The starting design is an 86-residue minibinder that lays its β-sheet against the strands of a PaaI family thioesterase from a Dehalococcoidia bacterium.

Target sequence: MVEIDEMRQRFDTSPCAASMGMKLVELSPGYAKVELELKEEFLNWDNMIHGGVIATLLDQAFGCACNTLEYIHVAVQMNIHFLSAARVGDTIYGESRVLHAGKRAGASEMTVFDANGKTIARATGTTVGMGPRT

Starting binder: SSEEEIERAKNKAKSIIEEIKKELGNIVSVTILEDDGLVFFIFMLDDFKHVIYVGIDAETGGFEVKVSEEDIKDKVVEITRKIVNQ

Every structure and effect on binding described here is computed, not measured.

The binder's first strand runs from target His81 to the target's Gly102–Arg104 loop, while its other strands cover target Leu99, His100, Ala107 and Thr124. Each variant makes substitutions in the parent, the best binder so far.

Ser29→Asn/Thr31→Asp changes two first-strand residues that only graze the target. The predicted binding call is a gain, and this variant becomes the parent. Asn29 hydrogen-bonds to target His81 and Thr124, Asp31 to target Gln77 and Asn79, and binder Asp36 gains a salt bridge with target Arg104. The longer polar side chains probably reach partners the originals could not.

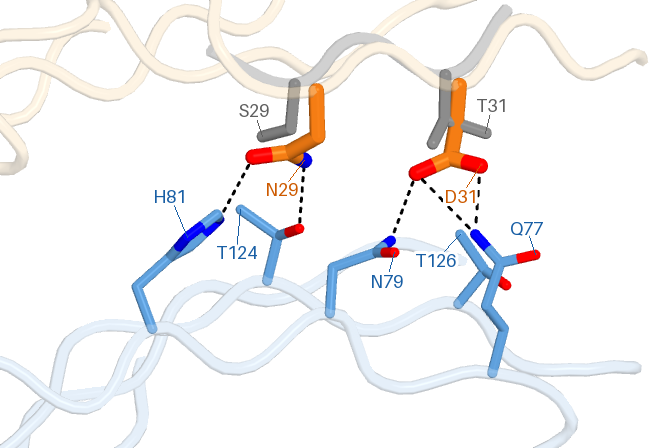
Ser29→Asn/Thr31→Asp, old side chains gray and new orange, with target Gln77, Asn79, His81 and Thr124 in blue. Each close-up shows one of several predicted models, with close polar atoms joined by dashes; the discussion ignores those that don't recur across predictions.

Ile42→Gln/Lys49→Trp alters an isoleucine resting on target Leu99, Ala107 and Thr124, and a lysine whose backbone bonds to target Arg122. Per the model, binding moves sharply downward. Both positions keep those contacts, but binder Asp31 and Leu33 leave target Thr126. A polar amide may suit this largely nonpolar patch poorly, despite its new bond to the target's Gly125 backbone.

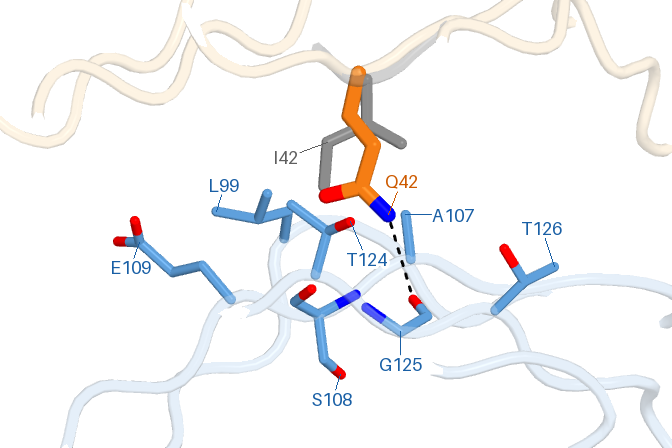
Ile42→Gln with target Leu99, Ala107, Thr124 and Gly125.

Asp35→Val/Leu38→Gln replaces two partners of target His100, the aspartate also bonding to the backbone of target Lys103 and Arg104. The computed verdict is much worsened binding. Both new residues lie against target Arg104 and lose His100. Valine's side chain cannot accept hydrogen bonds, which likely loosens the hold on the loop.

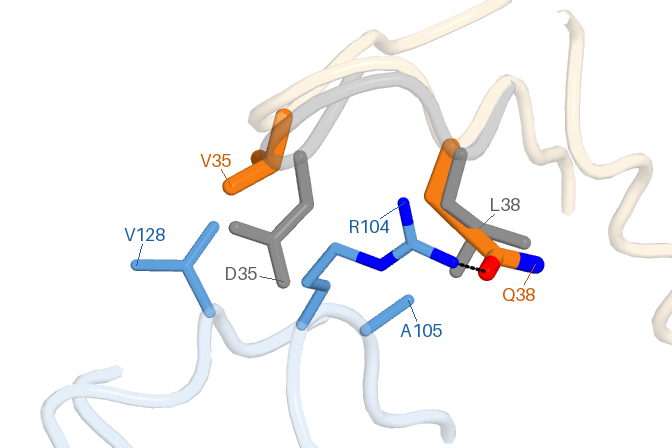
Asp35→Val/Leu38→Gln near target Arg104 and Val128, the old binder overlaid on the new pose.

Asp36→Tyr/Val51→His/Tyr53→Phe changes the salt bridge to target Arg104, a valine on target Glu109 and Thr124, and a tyrosine on target Leu99 and His100. In this model, the variant appears far worse at binding. His51 bonds to target Glu109 and Arg122, and Phe53 stays packed. The lost salt bridge and looser first-strand packing may outweigh these contacts.

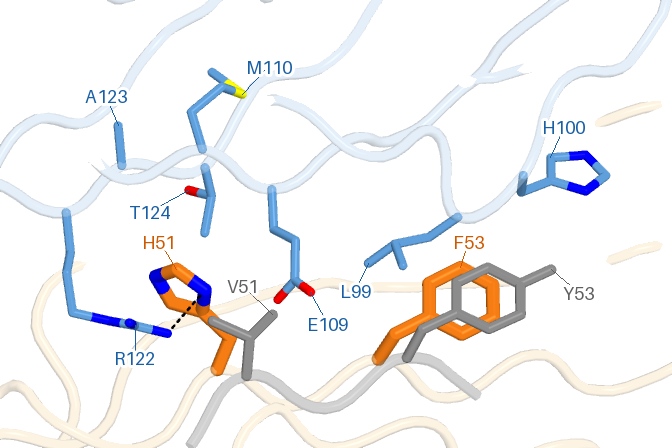
Val51→His/Tyr53→Phe with target Leu99, His100, Glu109 and Arg122.

Leu38→Lys/Phe40→Val/Lys66→Leu replaces two residues touching target His100, with Phe40 also covering target Ala105–Ala107, and a lysine bonded to the target's Leu99 backbone. The predicted call is a loss. Lys38 finds no stable partner, Val40 reaches only His100, and Leu66 touches Leu99 without bonding. Valine seems too small to replace the ring.

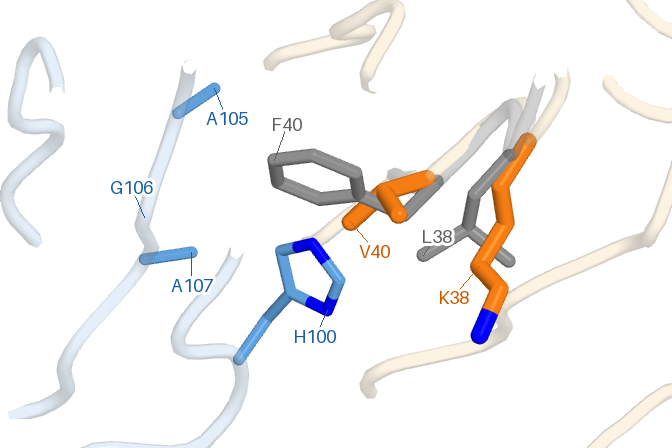
Leu38→Lys/Phe40→Val with target His100 and Ala105–Ala107.

Asn29→Arg/Leu33→Gln/Phe40→Tyr changes that same ring, the asparagine bonded to target His81 and Thr124, and a leucine on target Thr126. Modelled binding falls steeply. Arg29 bonds to target Gln77 instead, Gln33 scarcely reaches Thr126, and Tyr40 keeps only target His100. The added hydroxyl may fit poorly against the target's alanines and glycine, though any of the substitutions could contribute.

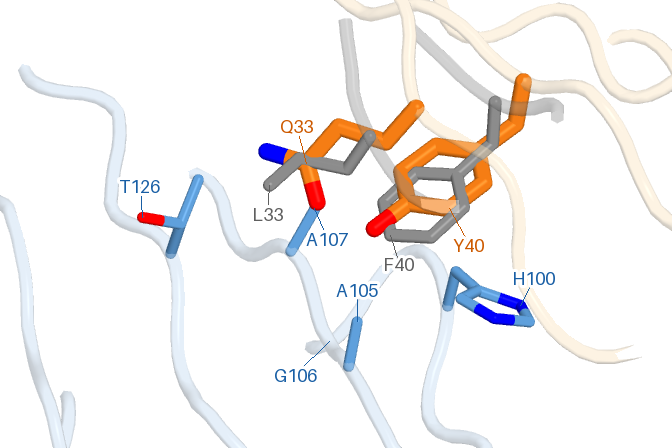
Leu33→Gln/Phe40→Tyr with target His100, Ala105–Ala107 and Thr126.

Asn29→Leu/Asp35→Glu/Lys49→Glu alters residues bonded to target His81 and Thr124, to the target loop, and to target Arg122, respectively. The verdict on predicted binding is much worsened. Glu35 still holds the loop but loses target His100, Leu29 makes no hydrogen bonds, and Glu49 only brushes Arg122. Losing these polar links is the likely cost.

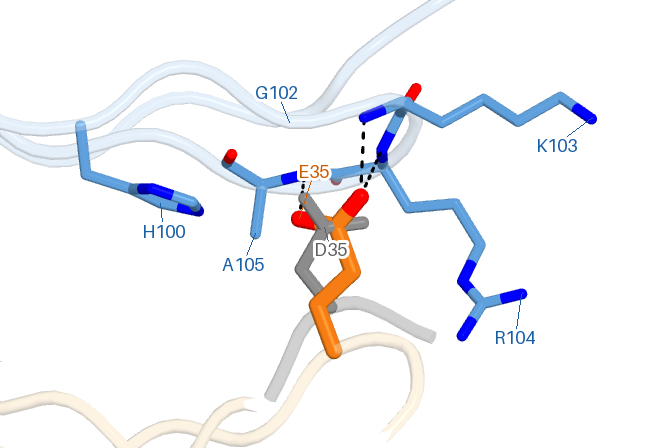
Asp35→Glu with target His100 and Gly102–Ala105.

Val28→Gln/Asn29→Tyr/Tyr53→Thr replaces two neighbours of target His81 and the ring on target Leu99 and His100. The model leaves this variant far worse at binding. It cannot be placed reliably on the target, so no contacts are available to explain the result.

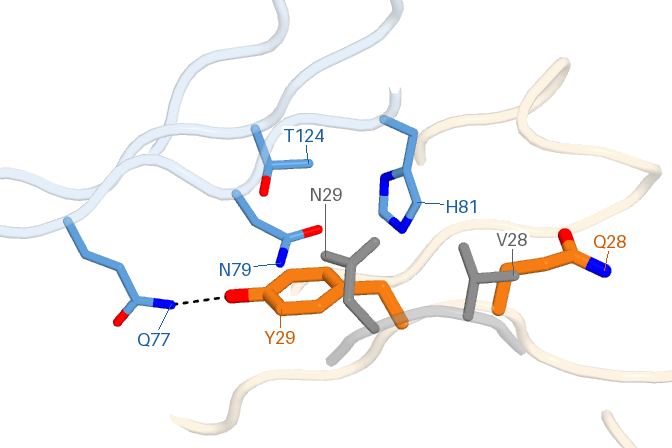
Val28→Gln/Asn29→Tyr with target Asn79, His81 and Thr124.

Lys49→Asp/Val51→Glu changes residues touching target Arg122 and Glu109, respectively. The computed binding call is a large loss. Asp49 hardly reaches Arg122, and Glu51 sits close to Glu109. Repulsion between like charges plausibly contributes, and a new salt bridge from binder Glu69 to Arg122 does not compensate.

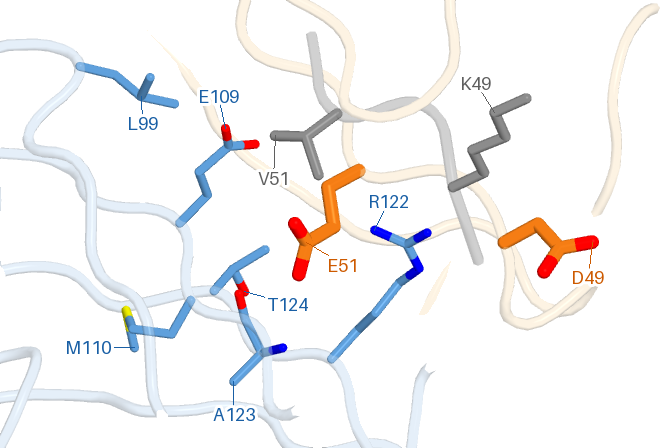
Lys49→Asp/Val51→Glu with target Glu109, Arg122 and Thr124.

Val51→Tyr/Tyr53→Ser/Ser68→His alters the third strand's packing on target Glu109, Thr124, Leu99 and His100, plus a serine bonded to target Arg122. Per the model, binding drops far below the parent's. No dependable arrangement of the complex emerges, leaving the cause open.

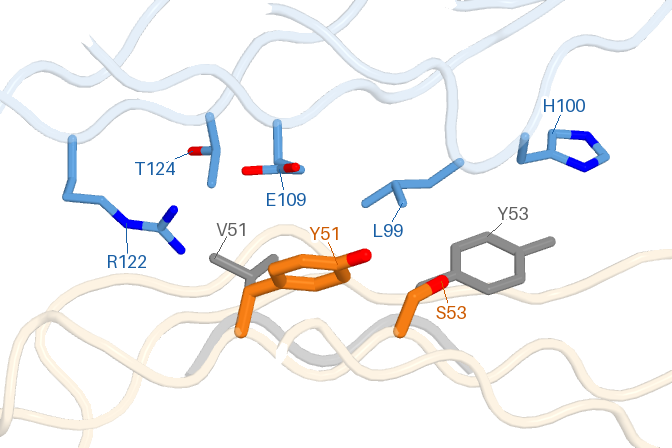
Val51→Tyr/Tyr53→Ser with target Leu99, His100 and Glu109.

Asp31→Phe/Ile42→Met/Lys66→Met replaces the aspartate bonded to target Gln77 and Asn79, and two partners of target Leu99. The predicted verdict is greatly worsened binding. Phe31 merely rests on Gln77, Met42 shifts off Leu99, and Met66 lacks the lysine's backbone bond. Nonpolar contact apparently cannot replace these hydrogen bonds.

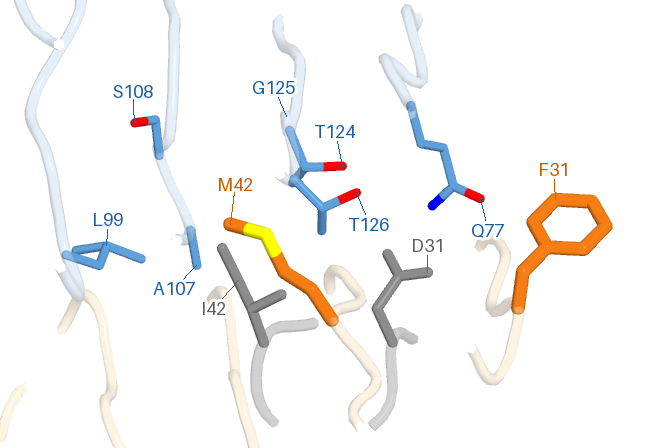
Asp31→Phe/Ile42→Met with target Gln77, Leu99, Ala107 and Thr126.

Ile42→Leu/Ser68→Leu changes the isoleucine on target Leu99, Ala107 and Thr124 and the serine bonded to target Arg122. In this model, binding appears much weaker. Leu42 keeps the same partners, but Leu68 only leans on Arg122, and binder Lys49 loses its bond there. Rearrangement around the arginine may be responsible, although it gains other partners.

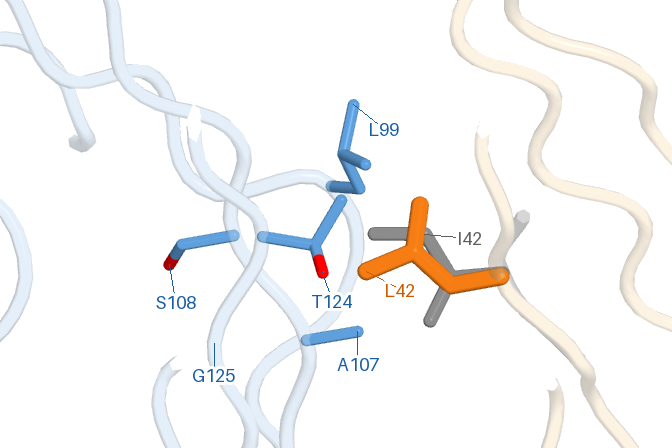
Ile42→Leu with target Leu99, Ala107 and Thr124.

Val28→Phe/Asp35→Glu/Ser68→Asn alters contacts with target His81, the target loop and target Arg122, respectively. The predicted call is a heavy loss. Phe28 stays on His81 and Glu35 still bonds to the loop, but Asn68 makes only glancing contact. Binder Asn29 and Asp31 lose packing, suggesting that the larger side chains disturb how the sheet sits.

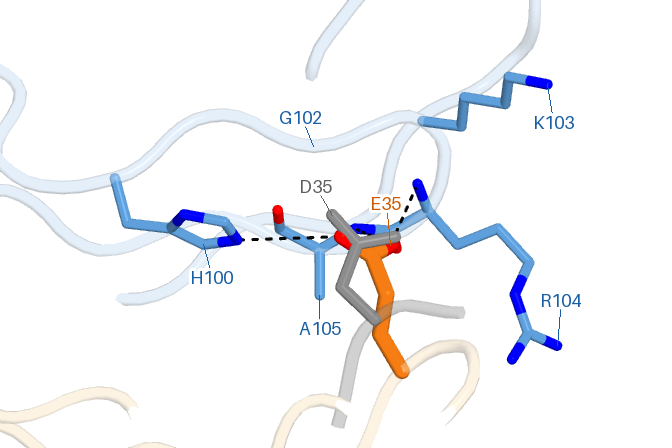
Asp35→Glu beside target His100, Arg104 and Ala105.

Asp36→Glu/Lys49→Glu/Ser68→Trp changes the salt bridge to target Arg104 and two residues bonded to target Arg122. Computed binding moves downward. Glu49 retains the backbone bond, but Glu36 forms no salt bridge and Trp68 lies on target Arg97 and Glu109 instead. The missing polar links probably matter.

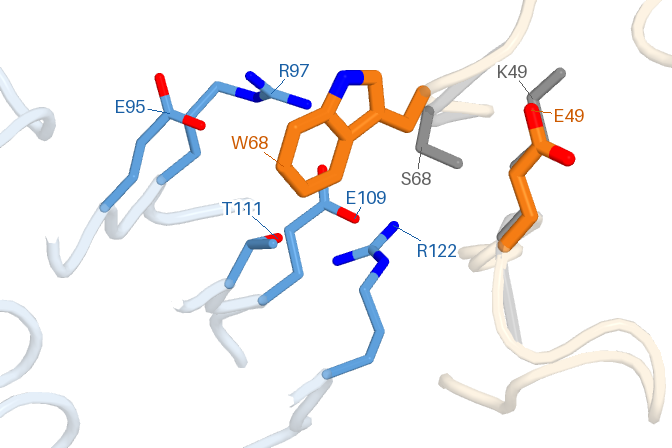
Lys49→Glu/Ser68→Trp with target Arg97, Glu109 and Arg122.

Asp31→Tyr/Lys66→Asn replaces residues bonded to target Gln77 and Asn79 and to the target's Leu99 backbone. The model's verdict is much worsened binding. Tyr31 preserves the bonds, but Asn66 hardly meets Leu99, and binder Phe40 leaves target Gly106 and Ala107. Asparagine may be too short, and tyrosine's bulk may displace the sheet.

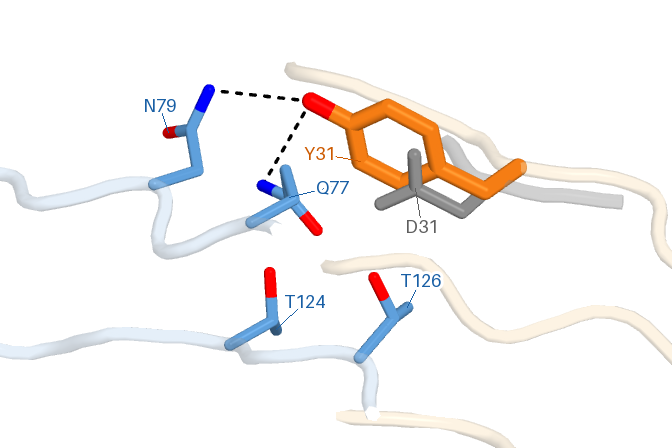
Asp31→Tyr with target Gln77, Asn79 and Thr126.

Ile32→Met/Ile42→Val/Phe48→His changes a residue without lasting target contact, the isoleucine on target Leu99, Ala107 and Thr124, and a ring on target His81 and Leu83. In this model, the variant appears better at binding, and it becomes the parent. Val42 keeps Leu99 and Ala107, His48 keeps both partners, Met32 remains uninvolved, and binder Leu33 gains target Ala105. The smaller valine may let the sheet settle, but its effect is not isolated.

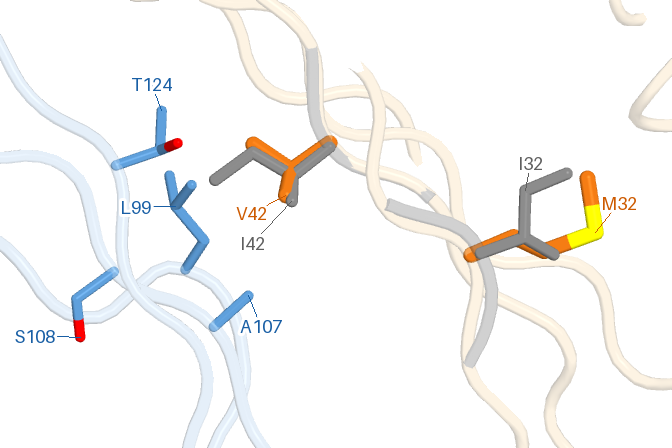
Ile32→Met/Ile42→Val with target Leu99, Ala107 and Thr124.

Leu33→Arg/Lys49→Tyr/Val51→Ile alters contacts with target Ala105 and Thr126, target Arg122, and target Glu109 and Thr124, respectively. The predicted binding call is a large loss. Tyr49 and Ile51 keep the old contacts, while Arg33 trades packing for bonds to target Gln77 and Thr126. Added bulk may shift the sheet, since binder Asn29 loses Thr124 and Val42 loses target Leu99.

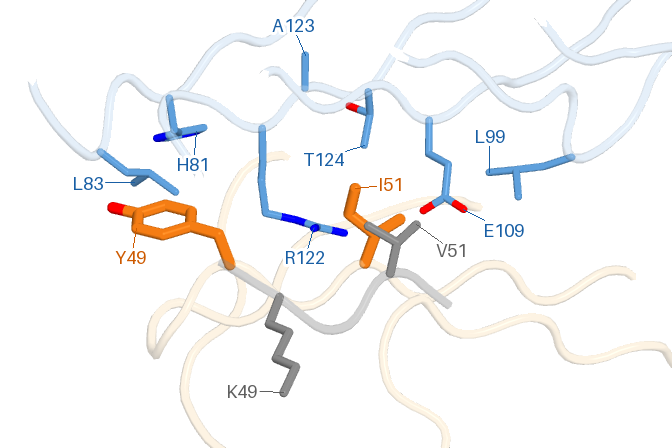
Lys49→Tyr/Val51→Ile with target Glu109, Arg122 and Thr124.

Val28→Leu/Phe40→Val/Lys49→Asp changes a valine on target His81, the ring across target His100 and Ala105–Ala107, and the lysine bonded to target Arg122. Per the model, binding declines. Leu28 and Asp49 hold their contacts, but Val40 again reaches only His100. Lost aromatic coverage is the likeliest reason.

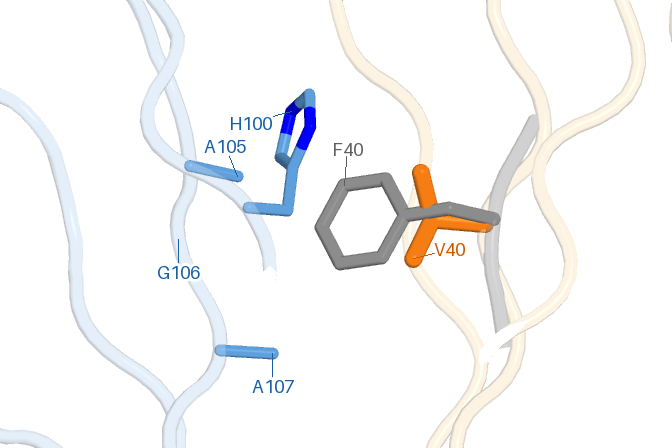
Phe40→Val with target His100 and Ala105–Ala107.

Phe41→Ile/Glu70→Asp/Ile72→Val changes one second-strand residue and two in the second helix, none in sustained contact with the target. The computed verdict is improved binding, and the substitutions are kept. The new residues also stay off the target, so contacts do not explain the gain.

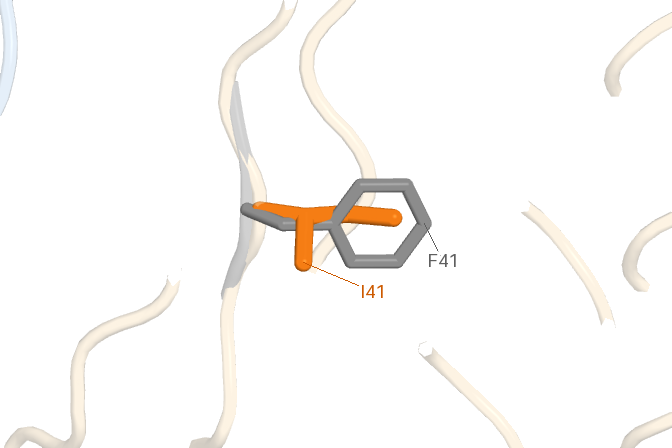
Phe41→Ile, with no target residue near enough to draw.

This last variant is the best overall, with predicted binding far better than the start. It carries Ser29→Asn/Thr31→Asp, Ile32→Met/Ile42→Val/Phe48→His and Phe41→Ile/Glu70→Asp/Ile72→Val.

Final binder: SSEEEIERAKNKAKSIIEEIKKELGNIVNVDMLEDDGLVFIVFMLDDHKHVIYVGIDAETGGFEVKVSEDDVKDKVVEITRKIVNQ

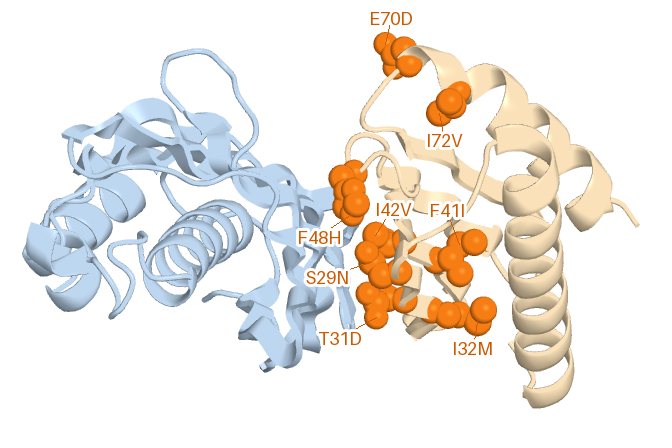
The final complex, target pale blue and binder pale orange, with side chains that differ from the start as orange spheres.

The predictions favor a sheet with a compact nonpolar centre and polar edges, although grouped substitutions make each position's role an inference. In the centre, they favor binder Phe40 across target His100, Ala105 and Gly106, small branched Val42 and Val51 around target Thr124, Leu33 on target Thr126, and Tyr53 on target Leu99 and His100.

At the edges, they favor hydrogen-bonding side chains of matching reach: binder Asn29 for target His81 and Thr124, Asp31 for target Gln77 and Asn79, Asp35 for target His100 and the adjoining loop, Ser68 for target Arg122, and the longer Lys66 for the target's Leu99 backbone. They disfavor bulky replacements at binder positions 29, 31 and 68, a shrunken side chain at 40, a longer or polar one at 42, and a negative charge at 51 beside target Glu109.